Mutations in a minibinder against an SMP-30/gluconolactonase/LRE family protein

The target is an SMP-30/gluconolactonase/LRE family protein from Actinomycetes, possibly a single domain of it.

Target sequence: MYRPAGLSLRNRSRRREFDHPPSRRPDRHGRRGPDIPNGIAISGDGRTLVVAESFRAPRTRLTAFTVTDDGALTDQRVFAEFGSTDTESIDGIGIDSEGAVWAAFPWIGEFRRVREGGEVTDVIRIEPDAAYPDGGTFAVDAILGGPEMRTLYLLISDTSPERLVNGFDTTGRIEAIEVEVAGIRD

Starting minibinder: GIDFNDPEKRRLFMKKYRIIEREALKIALEKQMKDGGDYIVVIEEFFEEDGKYIADVKIGDEEWEFTLN

Modelled complex:
Amino acid sequence: MYRPAGLSLRNRSRRREFDHPPSRRPDRHGRRGPDIPNGIAISGDGRTLVVAESFRAPRTRLTAFTVTDDGALTDQRVFAEFGSTDTESIDGIGIDSEGAVWAAFPWIGEFRRVREGGEVTDVIRIEPDAAYPDGGTFAVDAILGGPEMRTLYLLISDTSPERLVNGFDTTGRIEAIEVEVAGIRD
Amino acid sequence: GIDFNDPEKRRLFMKKYRIIEREALKIALEKQMKDGGDYIVVIEEFFEEDGKYIADVKIGDEEWEFTLN
């Protein structure tokens, strides 16, 4: 896990905080440089890297690489393709012990489990928050965890650009669902 | 602060918001996994000033300030 470069956090309830210098954590984004997309995951055997690409292209894509023993990336290939980056862009991703990817689709408010080759095996649609009927409910990230690594945590935003500019609060919440295929224990 | 008449500034604003919100949600998740609580994130303000993006964020009962360059 890593934190974005240039992000500083202050817990004002404690009045003392640390900056989050990026150089203190290993960069696990591979060879893509400092503008790596938010969605990145590595398979349990460390041999497959998957990256969500929802920029500079008309279609959203999960791209896979083979990771060599010395950490080089080879064999770049399409893991899966989806629709327009305007509608089916991907934010966070998580990979499970079978190598399938749970991907968060923020604009359409759902999480999909996707196998290499593009098969969608599961879809979870999130319910809009009734307090924000004119806003969006955005899928932000999907993270596997829990005691047996079978809890899929769904990170959800109940907001919209209009709420942000008009000074309404926005909320983020976490939902949990039990899934059949375990994630990867760190 | 943000001039939403400029499409590129609007796009950048939303990109920065998503970065901050994701980090806040990750902190909430870490706390929830540690103590089993139900942590809600509230972004109470979010604005740009002099090239910095600043958010006032409540995570459970804690008040946080996020600054992103």

Every structure and effect reported here is a computed prediction rather than a measurement.

R18Y+E65F+L68V in the binder leaves predicted binding about as it is. On the binder's helix, Tyr18 keeps arginine's contact with target Trp107 but not Phe138. On its last strand, Val68 loses target Leu7, and Phe65 gives up a salt bridge and backbone pairing with target Arg10 to pair with Arg16. The pose shifts without a net gain, and the starting design remains the parent.

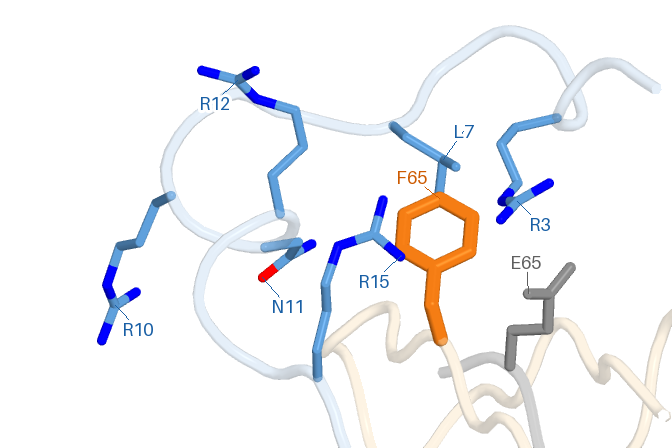
E65F near target Arg10, Arg12 and Arg15, with the old side chain in gray, the new one in orange and target residues in blue. Throughout, dashed lines are the polar contacts of just the one model drawn; only those that persist from model to model count as bonds in the text.

Introducing T67V keeps the predicted affinity roughly unchanged. Thr67, in the binder's last strand, pairs through its backbone with target Ser8, whereas the similarly shaped but nonpolar valine only grazes it. That pairing appears dispensable, and the mutation is not retained.

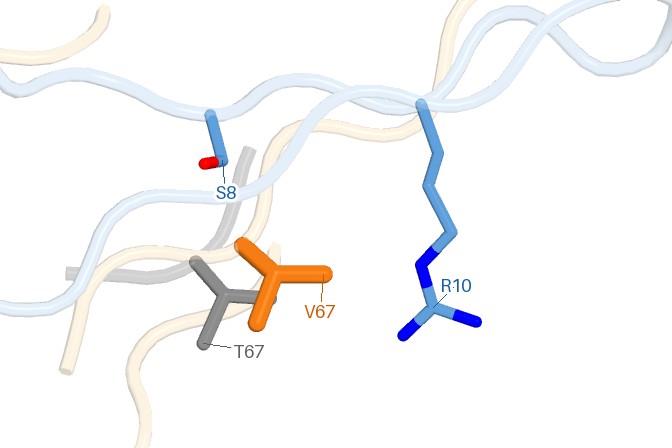
T67V beside target Ser8 and Arg10.

Should Y17L+E21T+V41L be adopted, the target is expected to be held more weakly. On the binder's helix, Leu17 still meets target Thr159 but loses tyrosine's contact with Leu164 and hydrogen bond to Thr170, while Thr21 loses glutamate's hydrogen bond to target Ser157. Binder Leu41 preserves the backbone pairing with target Gly172. The shorter helix side chains are therefore the likelier cause, although neither is isolated.

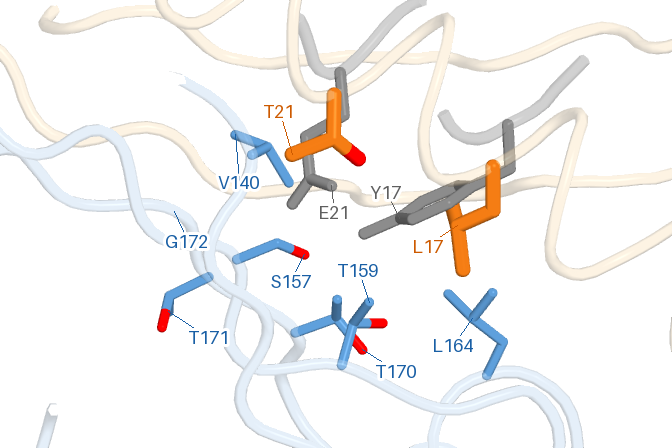
Y17L and E21T among target Ser157, Thr159, Leu164 and Thr170.

With E23R+L25P+E30A, the binder is expected to bind far less tightly, and no reliable pose emerges. In the parent, binder Glu23 forms a salt bridge with target Arg3, Leu25 rests against target Val140, Leu155, Gly172 and Arg173, and Glu30 is peripheral. Charge reversal and a helix-breaking proline are both plausible causes.

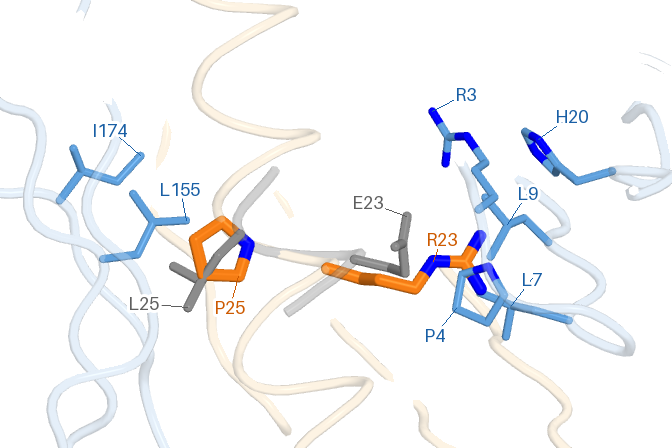
L25P and E23R laid onto the parent's pose, with target Arg3, Leu7 and Leu155.

K26P+E44Q+W64F greatly weakens predicted binding, again leaving the complex without a dependable model. Binder Lys26 and Glu44 hardly contact the target in the parent, while Trp64 lies against target Leu9, Arg10 and Asn11. Proline may disrupt the helix even from a marginal position, though the smaller ring at 64 could contribute.

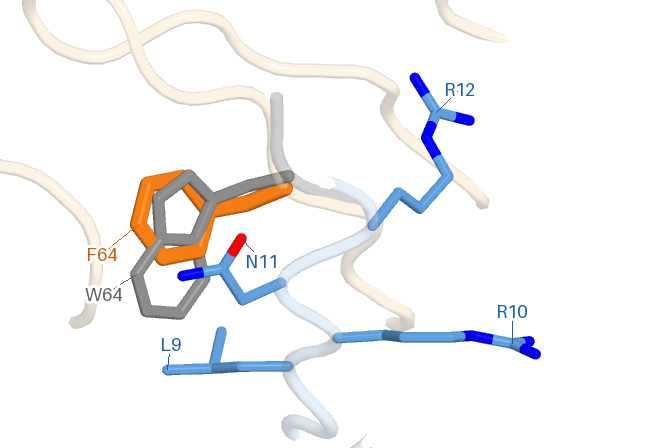
W64F laid onto the parent's pose, with target Leu9, Arg10, Asn11 and Arg12.

Introducing L25E+L29I+E65D sharply lowers the predicted affinity, and the binder's placement becomes uncertain. Its Leu25 and Leu29 originally cover a largely hydrophobic patch that includes target Leu155, Ile143, Tyr153 and Ile174. Burying a carboxylate there is probably costly. Isoleucine also suits a helix less well, and binder Asp65 may be too short to reach target Arg10.

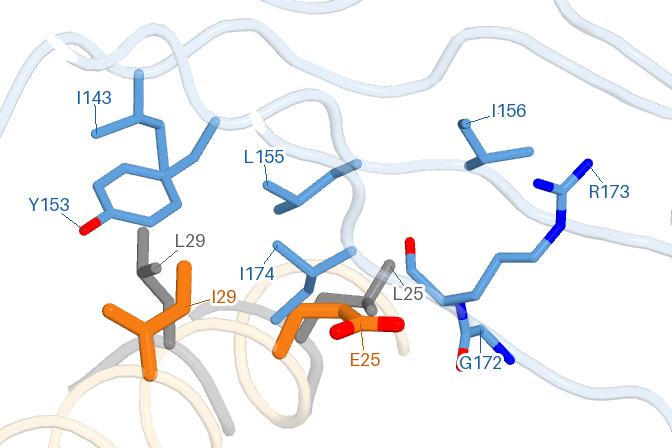
L25E and L29I facing target Ile143, Tyr153, Leu155 and Ile174.

Should F13M+R22T+I40D be adopted, the target is predicted to be held about equally tightly. Binder Met13 loses phenylalanine's contact with target Leu164, and loop position 40 stays marginal. Binder Thr22 still meets target Val140 but lacks arginine's hydrogen bonds to Asn38 and salt bridge with Asp91. This polar network seems less important than it looks. The parent is unchanged.

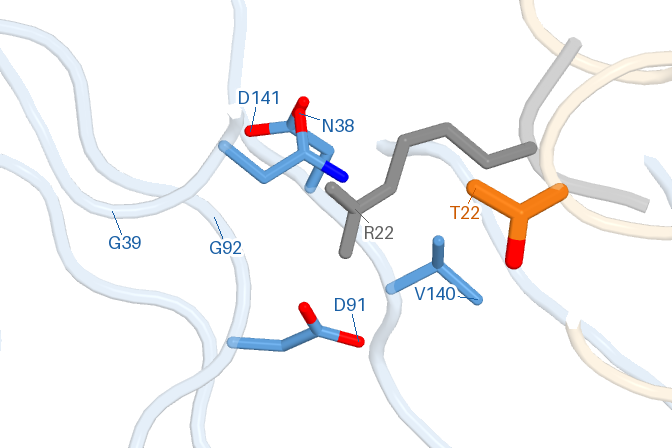
R22T near target Asn38, Asp91 and Val140.

With E30A+E65Q+L68A, the binder is expected to bind about as tightly as before. Its Gln65 keeps the backbone pairing with target Arg10 without the salt bridge, Ala68 only brushes target Leu7, and Ala30 makes no lasting contact. Binder Arg22 gains a salt bridge with target Asp141. The replaced side chains appear to add little in this pose, and the variant is set aside.

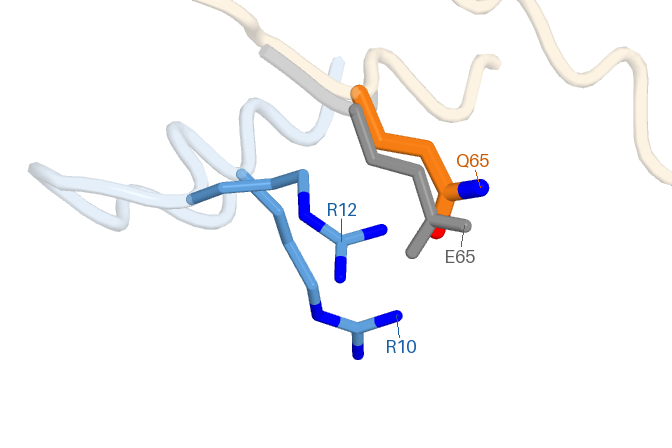
E65Q beside target Arg10 and Arg12.

E21F+L29F+E65V strongly weakens modelled binding. Binder Phe21 trades the hydrogen bond to target Ser157 for packing that extends to Thr170, Thr171 and Gly172, and Phe29 adds target Leu155 to leucine's partners. Binder Val65 pairs with target Arg14 and Arg16 instead of Arg10. The pose moves, and the helix loses target Pro4, Leu7 and Phe138, so the added bulk may displace it rather than improve the fit.

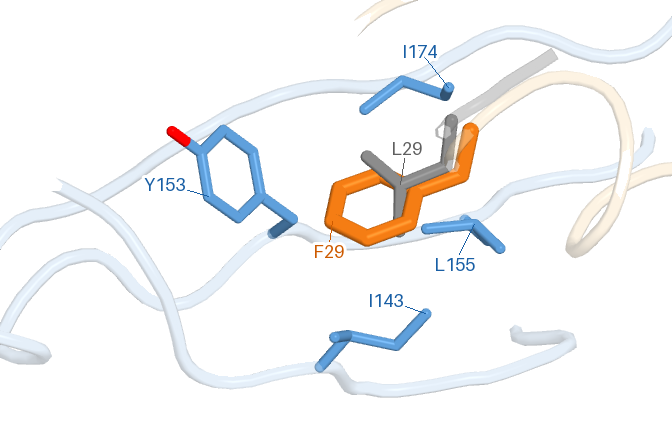
L29F against target Ile143, Tyr153, Leu155 and Ile174.

Introducing R22K raises the predicted affinity. On the binder's helix, lysine keeps the salt bridge with target Asp91 and the packing against Asn38 and Val140, but drops arginine's hydrogen bonds to Asn38. Its smaller charged group may fit more easily, though the contacts do not explain the gain. This variant becomes the parent.

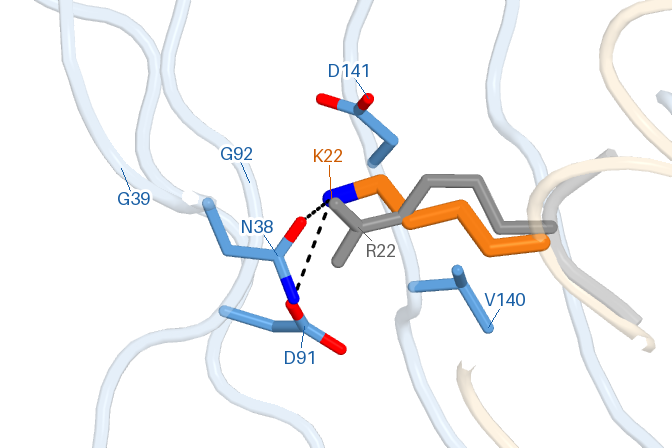
R22K near target Asn38, Asp91 and Val140.

Should Y17E be adopted, the target is expected to be held much more weakly. Binder Glu17 still hydrogen-bonds to target Thr170, but the packing on Thr159 and Leu164 disappears and the pose shifts. This single mutation suggests that the site needs tyrosine's broad, uncharged ring and that a hydrogen bond alone is insufficient.

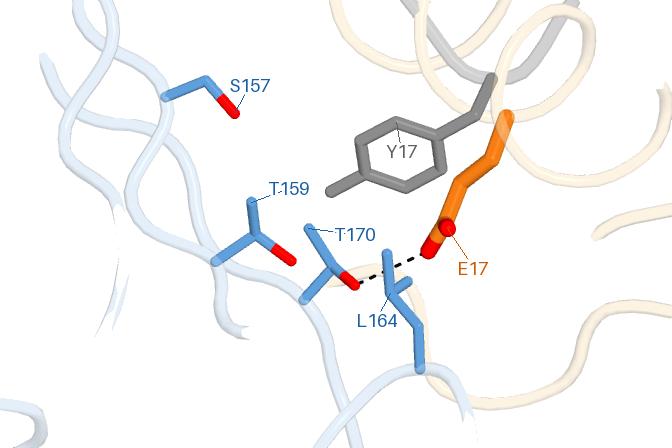
Y17E among target Ser157, Thr159, Leu164 and Thr170.

With R11E+T67V+L68E, the binder is expected to bind more tightly. The pose changes, and its last strand takes a new partner segment: Val67 pairs through its backbone with target Arg16 and Phe18 rather than Ser8. Binder Glu68 leaves target Leu7 to lie against Phe18 and hydrogen-bond to His20, while Glu11 makes no stable contact. On the helix, Ile20 reaches target Phe18, Arg18 and Glu21 gain hydrogen bonds to target Thr159, and Glu23 exchanges target Arg3 for Arg16. The added negative charge may suit this arginine-rich segment, but the mutations' shares are unresolved. All three are carried into the new parent.

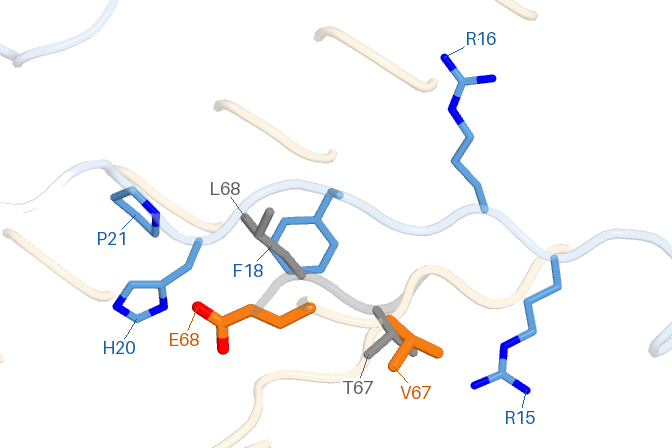
T67V and L68E with target Arg16, Phe18 and His20, the old binder laid onto the new pose.

M14A weakens predicted binding. Met14 on the binder's helix covers target Pro161 and Leu164, whereas alanine scarcely reaches Pro161. The pose shifts, and binder Tyr17 loses its hydrogen bond to target Thr170. The long nonpolar side chain probably helps to seat this end of the helix.

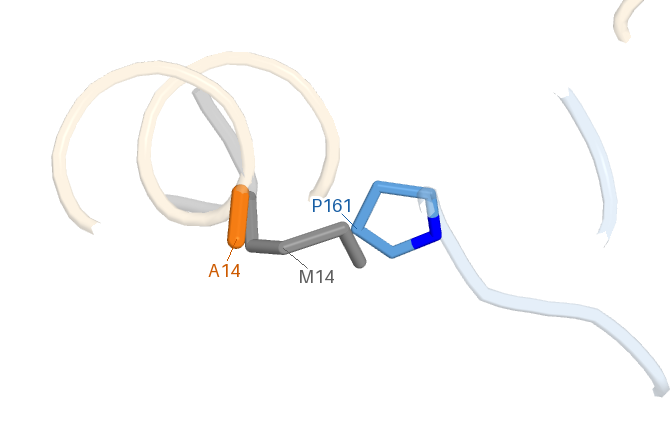
M14A near target Pro161, the old binder laid onto the new pose.

Introducing D56F lowers the predicted affinity. Asp56, in the binder's middle strand, has no persistent target contact in this parent, and phenylalanine only skims target Arg12. The pose nevertheless moves, breaking the salt bridge from binder Glu23 to target Arg16 and the contact of binder Ile20 with target Phe18. Local contacts do not account for this, although losing negative charge near a basic segment may matter.

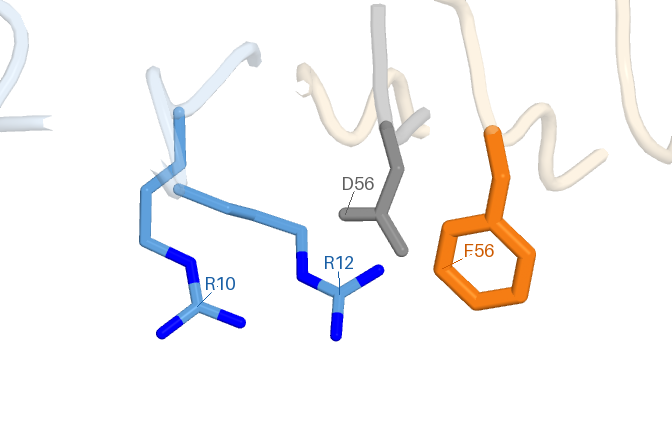
D56F near target Arg10 and Arg12.

Should K15L+Y17K+D56F be adopted, the target is predicted to be held more weakly. Binder Leu15 and Phe56 make no lasting contact. Binder Lys17 keeps target Leu164 but exchanges Thr159 and Thr170 for hydrogen bonds to the backbone of Arg163 and Phe168. In the shifted pose, binder Met14 loses target Pro161. D56F is unfavorable alone, so the decline cannot be assigned to lysine.

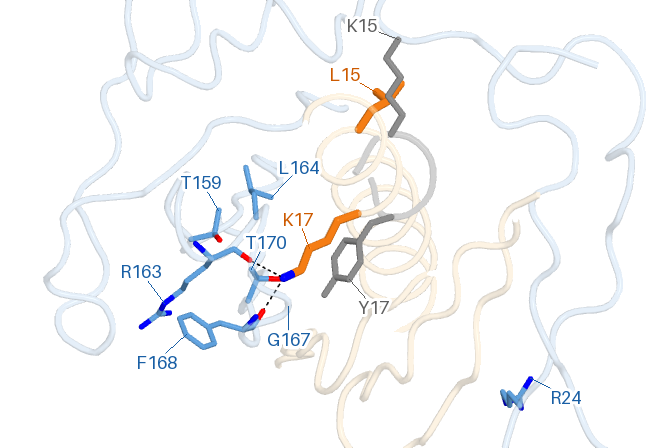
Y17K and K15L with target Arg163, Leu164, Phe168 and Thr170.

With E68F, the binder is expected to bind much less tightly. Glutamate's contacts with target Phe18 and His20 vanish, and the phenylalanine settles on target Leu7, as the original leucine did. Binder Ile20 also loses target Phe18. This suggests that Glu68 helps to hold the strand's new alignment, whereas a large hydrophobic residue draws it toward the earlier site.

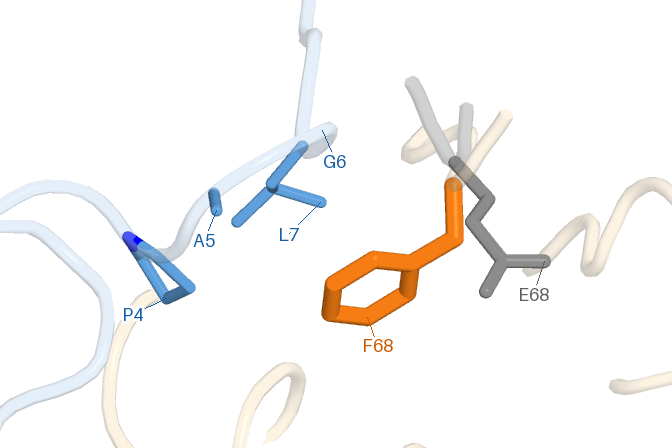
E68F near target Pro4, Gly6 and Leu7, the old binder laid onto the new pose.

M14A+Y17K+D56F reduces predicted binding. In another shifted pose, binder Ala14 retains target Leu164 but not Pro161, and Phe56 leans on target Arg12. Binder Lys17 hydrogen-bonds to target Thr170 and the backbone of Arg163, Asn166 and Phe168, but loses Thr159. These bonds apparently fail to offset two mutations that are each unfavorable alone.

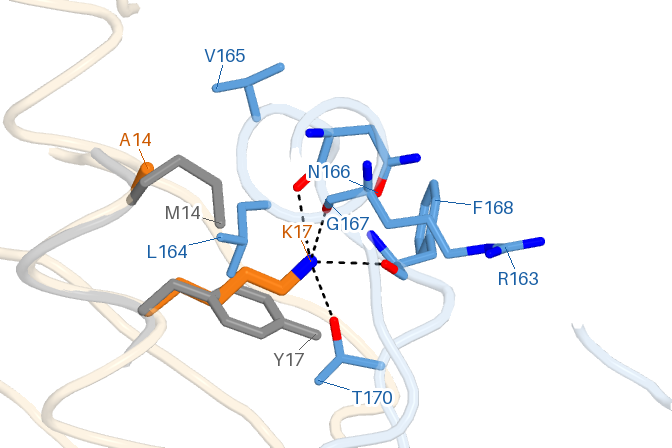
Y17K and M14A with target Arg163, Leu164, Asn166, Phe168 and Thr170, the old binder laid onto the new pose.

Introducing E23M+K26T+E62R greatly lowers the predicted affinity. The parent's Glu23 and Glu62 form salt bridges with target Arg16 and Arg14, respectively. As the pose changes, binder Met23 moves to target Pro22, Arg24 and Pro34, Arg62 pairs with target Asp19, and Thr26 remains marginal. Removing both acidic partners of the arginines is a likely cause, though neither mutation is tested alone.

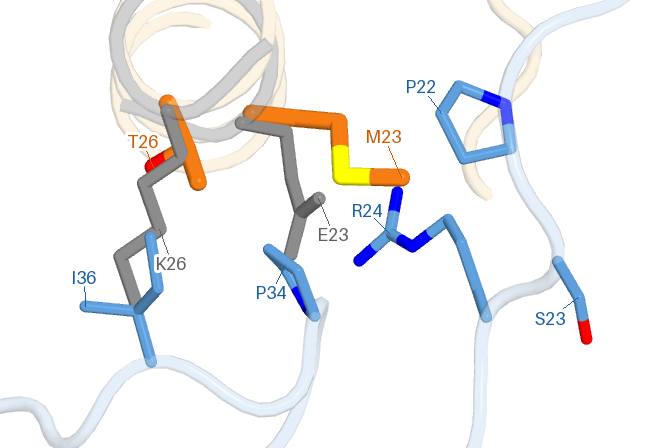
E23M and K26T with target Pro22, Arg24 and Pro34, the old binder laid onto the new pose.

The best design overall carries R11E+R22K+T67V+L68E. It is predicted to bind far better than the starting design, and its interface is modelled with confidence.

Final sequence: GIDFNDPEKRELFMKKYRIIEKEALKIALEKQMKDGGDYIVVIEEFFEEDGKYIADVKIGDEEWEFVEN

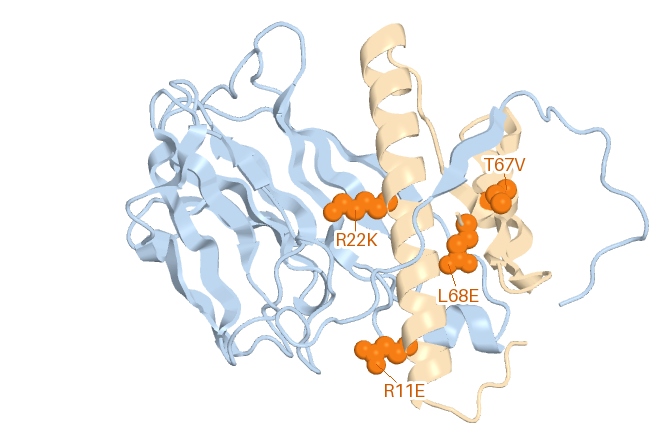
The final complex, with the target in pale blue, the binder in pale orange and side chains that differ from the start as orange spheres.

Against this target, the predictions favor an unbroken helix with a long nonpolar residue at binder position 14 for target Pro161 and Leu164, and tyrosine at 17 for target Thr159, Leu164 and Thr170. Lysine is preferred to arginine at binder position 22, beside target Asp91. With less certainty, since they change only in combination, the predictions support binder Glu21 facing target Ser157 and Thr159, and leucines at 25 and 29 over target Leu155, Ile143, Tyr153 and Ile174. Binder Val41 adds backbone pairing with target Gly172.

They also favor a last strand whose positions 65 and 67 pair with the target's backbone at Arg14, Arg16 and Phe18, supported by acidic side chains: binder Glu68 at target His20 and, probably, Glu23 at target Arg16 and Glu62 at target Arg14. The clearest changes to avoid in the binder are glutamate at 17, alanine at 14 and phenylalanine at 56 or 68. Combined mutations also argue against proline within the helix, charge at 25, aromatic bulk at 21 and 29, and loss of the acidic residues that face the target's arginines.